# Minibinder variants against peptide deformylase

The binder covered two adjoining surfaces of bacterial peptide deformylase. Its three strands lay against a patch of helices and loops, while its C-terminal tail reached between target loops and another helix. All structures and binding effects described here were computed, not measured.

Target sequence: MAVLPIVVWPDARLRQETRRVEQVDDAVRDLYRNLVDTMYSLNGLGIAAVQIGDPTQMFIVEPALAGRDANDEPVAFINPEVVWTSEDSDKSEEGCLSFPGIYVQVDRPAKARVRALGIDGEIFEVEAEGLFARCLLHENDHLTGKLLVDFVGPLKRQMIRRKLNRQHGSEPNAA

Starting minibinder, 64 residues: MSKKKYKVQTVPYVDSDGEEHTKVLVYEVENGKKSLVRQFLNNNEEIMRENGVDPEEFKNRPKL

Computed backbone of the complex, before any changes:
Amino acid sequence: MAVLPIVVWPDARLRQETRRVEQVDDAVRDLYRNLVDTMYSLNGLGIAAVQIGDPTQMFIVEPALAGRDANDEPVAFINPEVVWTSEDSDKSEEGCLSFPGIYVQVDRPAKARVRALGIDGEIFEVEAEGLFARCLLHENDHLTGKLLVDFVGPLKRQMIRRKLNRQHGSEPNAA
Amino acid sequence: MSKKKYKVQTVPYVDSDGEEHTKVLVYEVENGKKSLVRQFLNNNEEIMRENGVDPEEFKNRPKL
């Protein structure tokens, strides 16, 4: 299993600039497999490459969340672009693999349309709602350096930092 | 107080090292609609604890 260490906030790599993929080559496919192994080992519904320390503009999503067969391969979103969001929003709880044990109420558009390259190198577009839309917007935020703690005030952010320090006193990116 | 029902689906998953796992998907069922709310591998308890997730809370969720 190529489970890689998850990058835990406040590690600066979570805010690094991501790089576009020019071509879906073997390096991108290897990254994809590492993301899949890491996501499932941590019970995630999605994961972005920056969360394993790779600044590639890519995330993946559980196929069953995307309305596909649960036996399918996870859906890759490479160079994703949010091309539309609904005006209506809802507020719901979000967890994140880079904030273990932390859940934050986040207000997000209820629906979103996202365009991306798939792992096959072909352009595709999805229209999402519910938890799928929330997941897409959450993962896309990672690719622009926006994090769960950006949705809370300074007091709660400090509480989150203290909680994460108690749980993960060592450097999470040491490999 | 609404009563939510849960359905569980299990799916085989083989990782890149060739190790076999069971992927467990938990769906919330409300008004005939099924929505995925959780997934996990049934043999990754140590990794869950290292990342601050209590495997017993996850497995023994009382919302069913």

Each trial was built on, and compared with, the best design so far, called the parent.

## The second and third strands

Trial 1 made R38K in the binder's third strand, where Arg38 had no lasting contact with the target. The predicted interaction was essentially unaffected, and the parent stayed. Lysine found no partner either, consistent with a conservative replacement outside the contact surface.

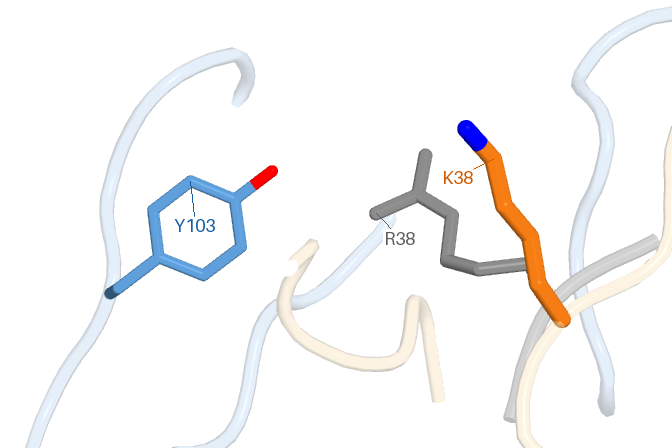
R38K near target Tyr103, with the old side chain gray, the new one orange and the target blue. In every panel, a dashed line is a polar contact in that particular model; the text follows the consensus of the predictions, so the two can differ.

Trial 2 made L25M+L41D. Binder Leu25, in the second strand, touched target Ala70; binder Leu41, in the third, rested on target Tyr40 and hydrogen-bonded through its backbone to Asn43. The modelled interface bound far worse, and the pair was dropped. No reliable pose emerged. A carboxylate probably suited the aromatic ring poorly, but neither replacement was tested alone.

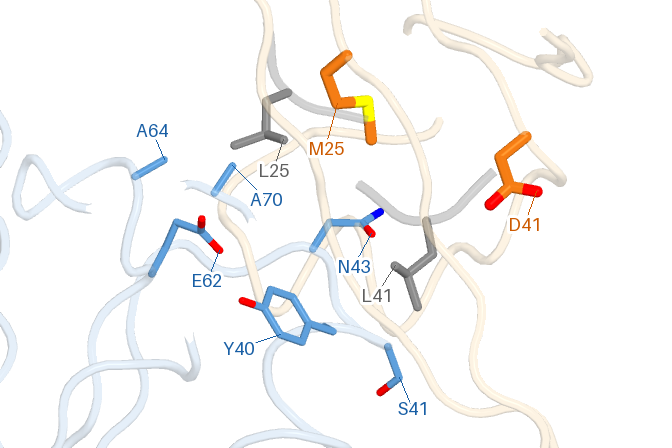
L25M+L41D laid onto the parent's pose, near target Tyr40, Asn43 and Ala70.

Trial 3 made K23V in the second strand. Binder Lys23 lay against target Tyr40 and Glu62, forming a salt bridge with Glu62 and hydrogen bonds to Tyr40 and the Ala70 backbone. The outcome was a large loss of predicted binding, so lysine stayed. The variant could not be placed confidently, plausibly because short, nonpolar valine could supply none of those polar links.

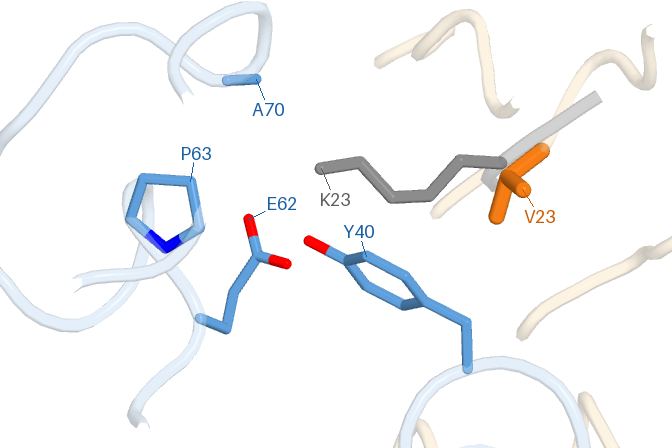
K23V laid onto the parent's pose, near target Tyr40, Glu62 and Ala70.

Trial 4 made L25R+N51S, changing the binder leucine beside target Ala70 and a loop asparagine without regular target contact. Against the parent, the variant lost heavily on computed affinity and was discarded. Its pose was uncertain. Arginine may have fitted the small nonpolar contact badly, though this trial could not separate the replacements.

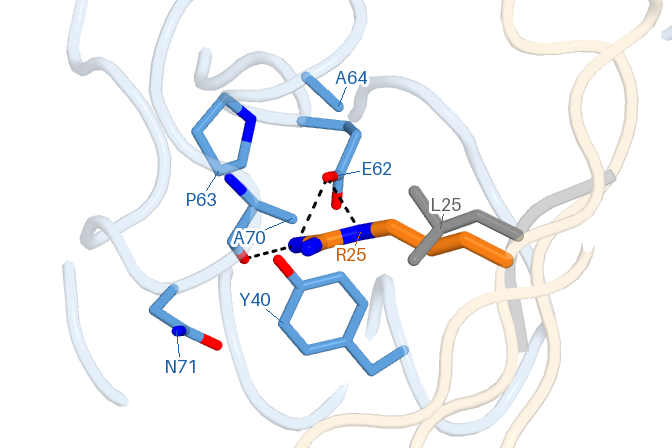
L25R beside target Tyr40, Glu62, Ala64 and Ala70.

## The loops and neighbouring strands

Trial 5 made N60G in the binder's tail, where Asn60 had no stable target partner. With N60G, the binder was predicted to grip better, and it became the parent. Gly60 also stayed clear of the target, but the backbone of binder Leu64 gained a hydrogen bond to target His138. Glycine's backbone freedom may have helped the tail settle.

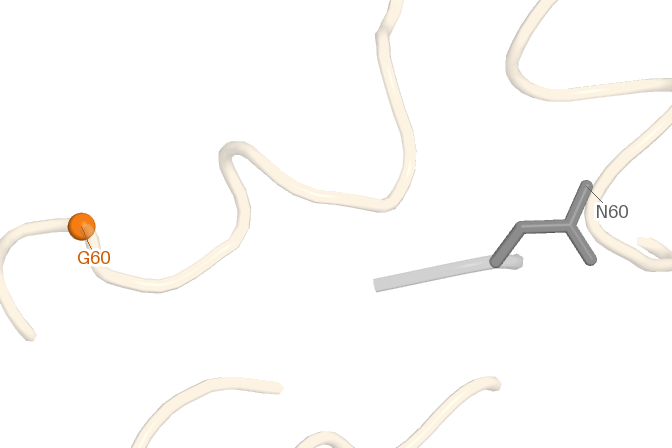
N60G with the old binder laid onto the new pose and no target residue close enough to draw.

Trial 6 made K23Y+K63S. Binder Lys23 linked target Tyr40, Glu62 and Ala70, while tail residue Lys63 touched target Leu97 and paired backbones with Leu45. The predicted interaction suffered badly, and both lysines stayed. No dependable pose remained. Losing the Lys23 network was a plausible cause, given K23V, but the share of K63S was unknown.

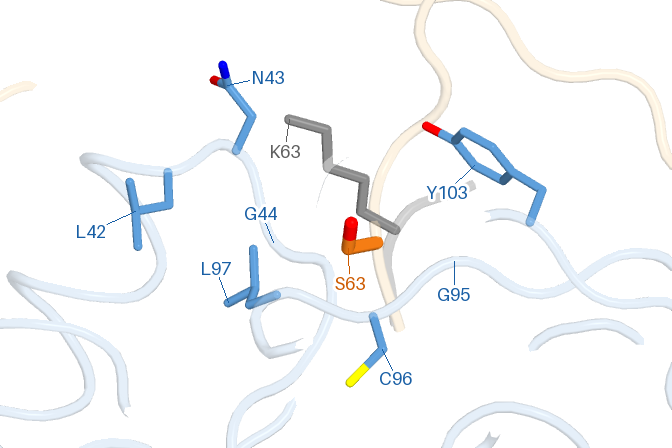
K63S near target Gly44, Gly95 and Leu97.

Trial 7 made N31D at a binder loop residue with no persistent target contact. The modelled interface bound about as well as before, leaving the parent unchanged. The aspartate engaged nothing on the target, so its charge probably mattered little.

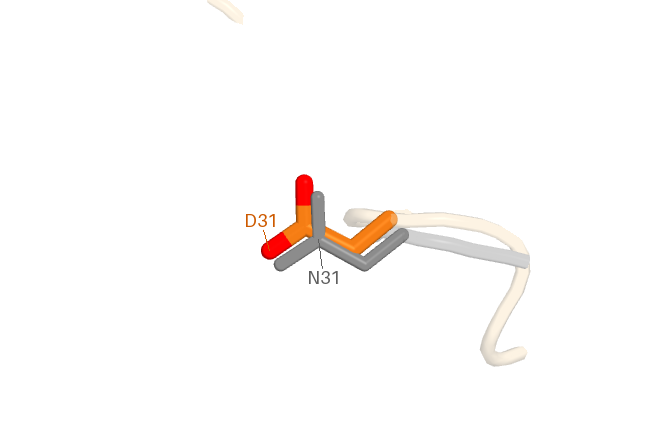
N31D, with no target residue close enough to draw.

## The strand face

Trial 8 made L36R in the third strand, where binder Leu36 sat against target Ala64 and Leu65. The outcome was a loss of predicted binding, and leucine stayed. Arginine left that patch for a salt bridge with target Glu129. Binder Tyr13 also lost target Val36 and Asp37, suggesting that the bridge came at the cost of a shifted sheet.

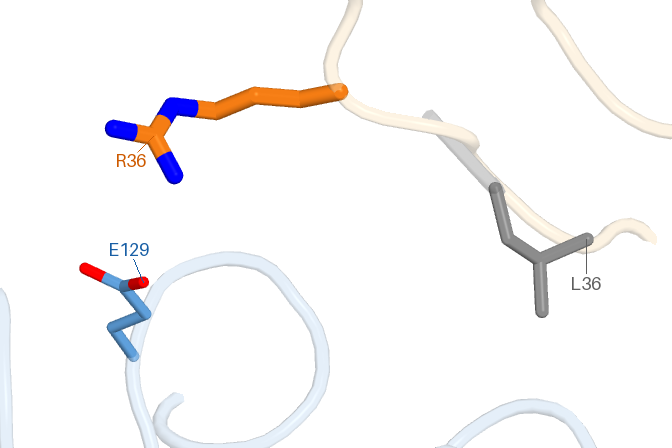
L36R and target Glu129, with the old binder laid onto the new pose.

Trial 9 made L36W+F40S, replacing the same leucine and third-strand Phe40, which leaned on target Asn43. The variant lost to the parent on computed affinity and was set aside. Tryptophan kept target Ala64 and Leu65, reached Leu131 and hydrogen-bonded to the Ala64 backbone, whereas serine only grazed Asn43. The tail's hydrogen bond to target His138 disappeared. Either the added bulk or the missing phenyl ring could have been responsible.

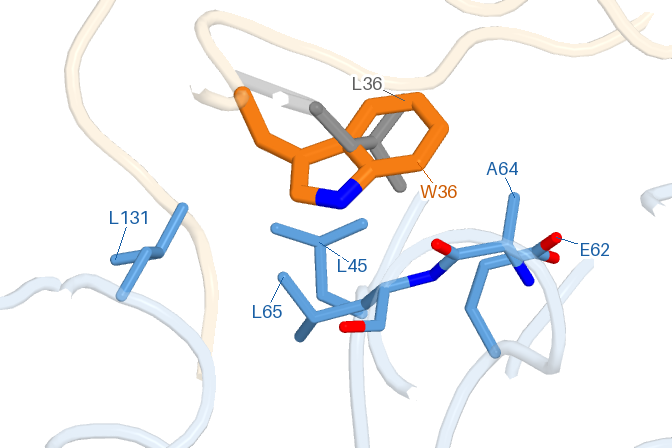
L36W among target Ala64, Leu65 and Leu131.

Trial 10 made L25K at the binder's contact with target Ala70. The binder was predicted to grip worse, so the parent stood. Lys25 kept that contact and formed a salt bridge with target Glu62, while binder Lys23 lost both its own bridge and its hydrogen bond to Ala70. The neighbouring lysines apparently competed for the carboxylate.

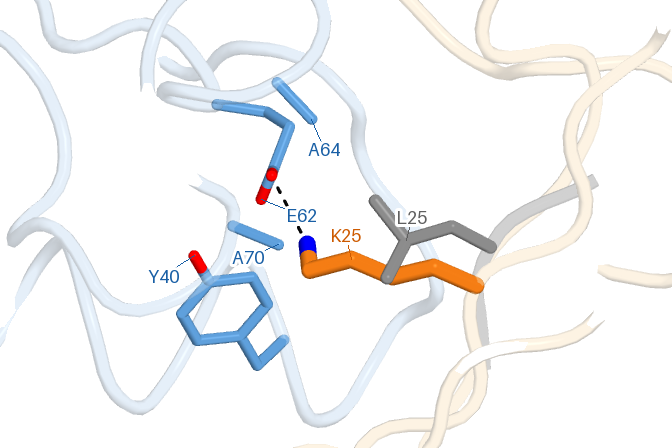
L25K beside target Glu62 and Ala70.

Trial 11 made Q39R in the third strand. Binder Gln39 touched target Tyr40 and Leu45 and hydrogen-bonded to the Gly44 backbone. The predicted interaction benefited, and Q39R joined N60G in the parent. Arginine kept the Tyr40 and Gly44 contacts and added a salt bridge with target Glu62. Its guanidinium group could serve both a carbonyl and a carboxylate, which likely outweighed losses elsewhere, including the tail's hydrogen bond to target His138.

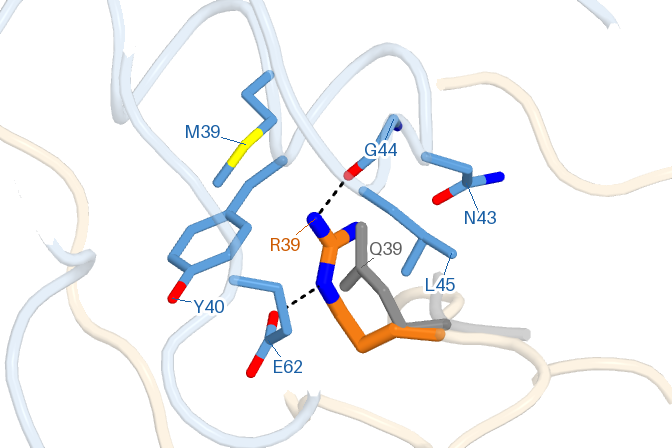
Q39R among target Tyr40, Gly44, Leu45 and Glu62.

## The tail and the sheet

Trial 12 made L64K at the binder's C-terminus. Leu64 nestled among target Leu45, Glu94, Arg134, Cys135 and His138 and paired backbones with Gly95. The modelled interface bound worse, and leucine was retained. Lysine touched target Cys96 and His138 and formed a salt bridge with Glu139, but gave up the other contacts. The charge pair seemed a poor exchange for snug packing and a backbone hydrogen bond.

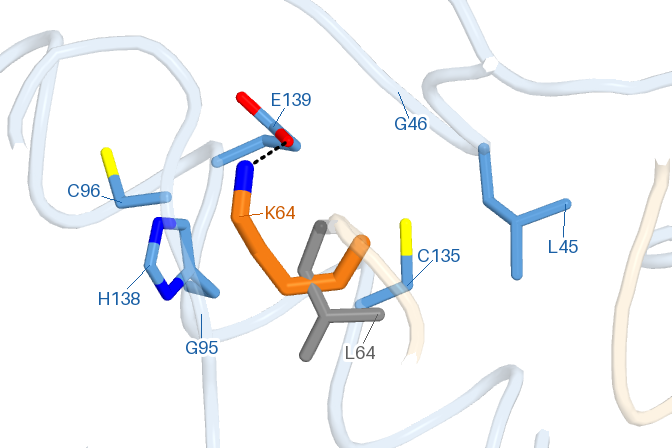
L64K near target Cys96, His138 and Glu139.

Trial 13 made V11Q in the first strand, where binder Val11 met target Ala70 and Asn71. Predicted binding fell, and the replacement was dropped. Glutamine touched the same residues, while binder Arg61 traded a hydrogen bond to target Ser92 for a salt bridge with Glu93. These contacts did not clearly explain the loss.

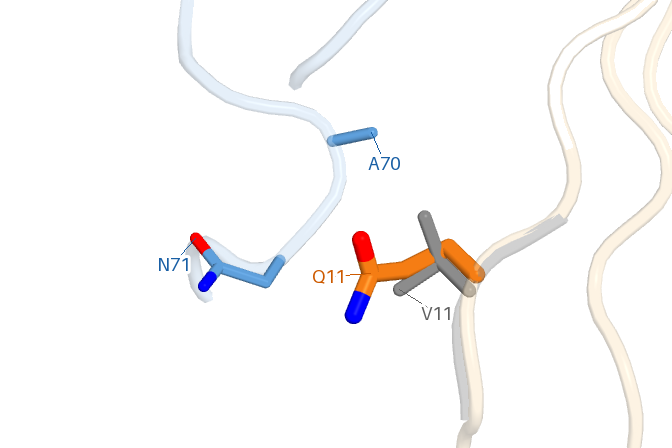
V11Q against target Ala70 and Asn71.

Trial 14 made R39D, replacing the binder arginine that engaged target Tyr40, Gly44 and Glu62. The variant fell far behind the parent on computed affinity, and arginine stayed. Aspartate held no lasting contact, and binder Val11 came away from target Ala70 and Asn71. Shorter reach and repulsion from Glu62 were the likely causes.

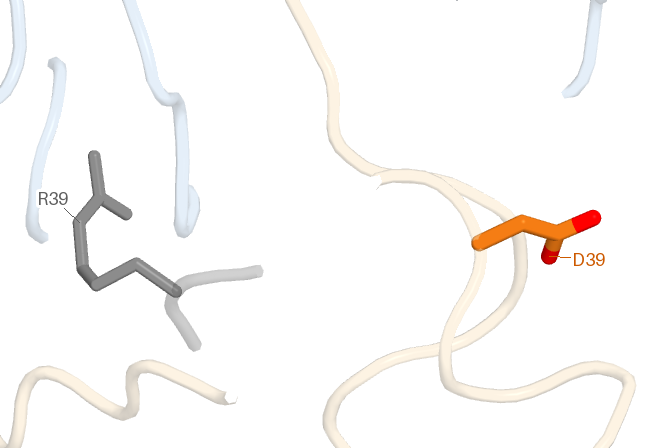
R39D with the old binder laid onto the new pose and no target residue close enough to draw.

Trial 15 made L64R at the terminal leucine, which sat between target Leu45 and the helix bearing Cys135. The predicted grip weakened, and the parent was kept. Arginine touched target Cys96 and His138 and hydrogen-bonded to the Gly46 backbone, but lost the Gly95 pairing. As with lysine, a long charged chain seemed unable to occupy leucine's seat.

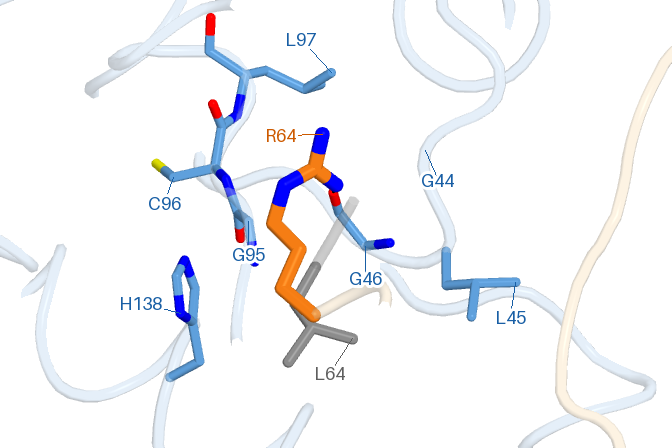
L64R near target Gly46, Cys96 and His138.

Trial 16 made L25R alone, at the binder leucine resting on target Ala70. The predicted interaction suffered severely, and leucine stayed. No trustworthy pose was found. On this parent, arginine caused a large loss without N51S. It may have disturbed binder Lys23 as Lys25 did, with its bulkier head adding to the cost.

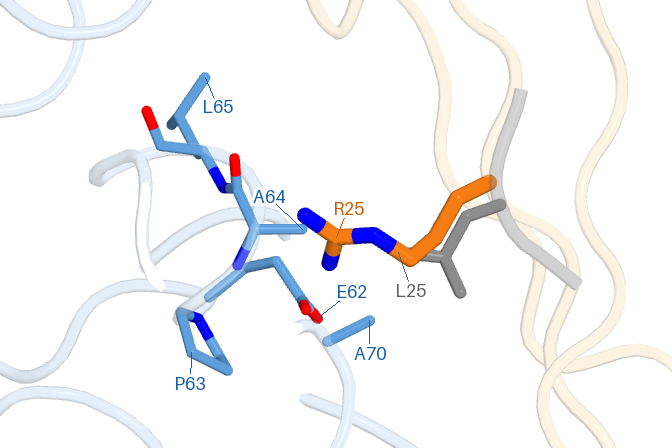
L25R laid onto the parent's pose, near target Glu62, Ala64 and Ala70.

Trial 17 made R61K in the tail, where binder Arg61 lay along target Glu93 and Tyr103 and hydrogen-bonded to Ser92. The modelled interface bound much the same, so the parent remained. Lysine kept the packing without the hydrogen bond, suggesting that this bond contributed little.

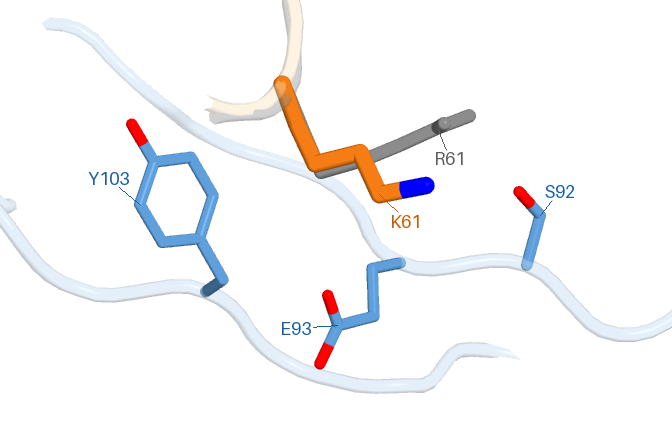
R61K beside target Ser92, Glu93 and Tyr103.

Trial 18 made Y13M+S16M. Binder Tyr13, in the first strand, touched target Tyr40 and hydrogen-bonded to Asp37; binder Ser16, in the following loop, hydrogen-bonded to target Asp37 and the Met1 backbone. The outcome was a large predicted loss of binding, and neither replacement was kept. Met13 retained only the Tyr40 contact, and Met16 moved to target Tyr32 and Arg33. Leaving Asp37 without these partners probably mattered, though the two effects were not separated.

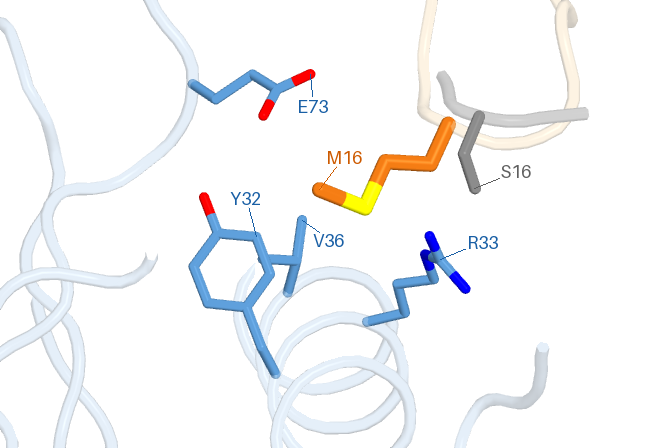
S16M near target Tyr32, Arg33 and Val36, with the old binder laid onto the new pose.

Trial 19 made N44P+R61A. Binder Asn44 sat in a loop without sustained target contact, and binder Arg61 engaged target Ser92, Glu93 and Tyr103. With both replacements, the binder was predicted to grip better and became the parent. Ala61 fitted against target Glu93, Glu94 and Tyr103, while Pro44 stayed off the interface. Proline may have stiffened its loop, or alanine may have let the tail sit closer; neither was isolated.

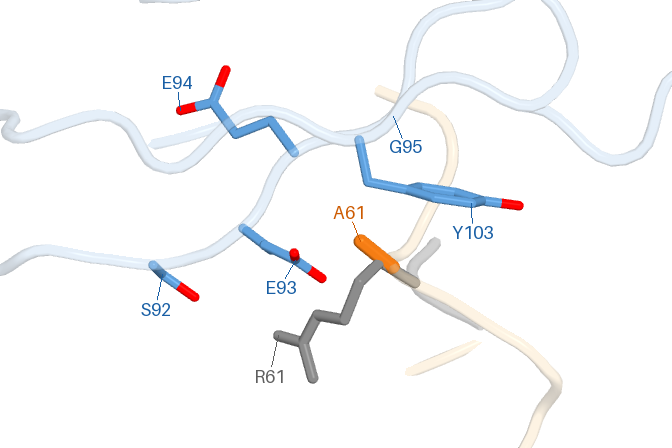
R61A against target Glu93, Glu94 and Tyr103.

## The whole interface

The best design carried Q39R+N44P+N60G+R61A and ranked far above the start in predicted binding, with a confidently modelled interface.

Final sequence: MSKKKYKVQTVPYVDSDGEEHTKVLVYEVENGKKSLVRRFLNNPEEIMRENGVDPEEFKGAPKL

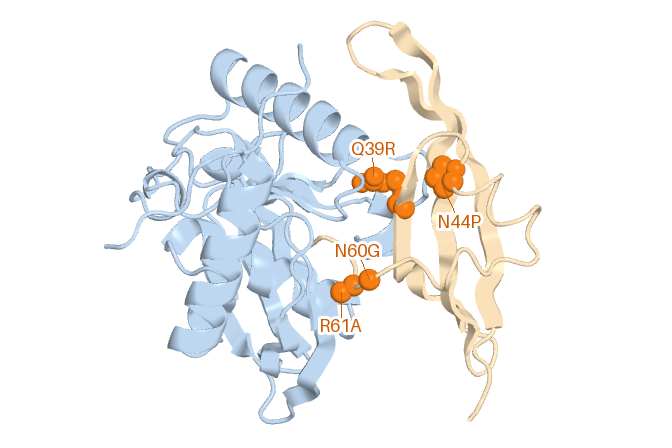
The final complex, with the target pale blue, the binder pale orange and side chains that differ from the start as orange spheres.

On the sheet, the predictions favored binder Lys23 and Arg39, whose long, positive side chains both met target Tyr40 and Glu62. Around them, the preferred designs kept nonpolar Val11, Leu25, Leu36, Phe40 and Leu41, with Tyr13 and Ser16 offering hydrogen bonds to target Asp37. Support for the last four came only from paired replacements.

In the tail, the predictions favored hydrophobic Leu64 and backbone pairing with target Leu45 and Gly95. Glycine suited binder position 60, and alanine at 61 did well together with proline at 44. They disfavored removing Lys23, placing an acid at binder position 39, or putting positive charge at 25, 36 or 64, where new salt bridges came at the expense of existing contacts.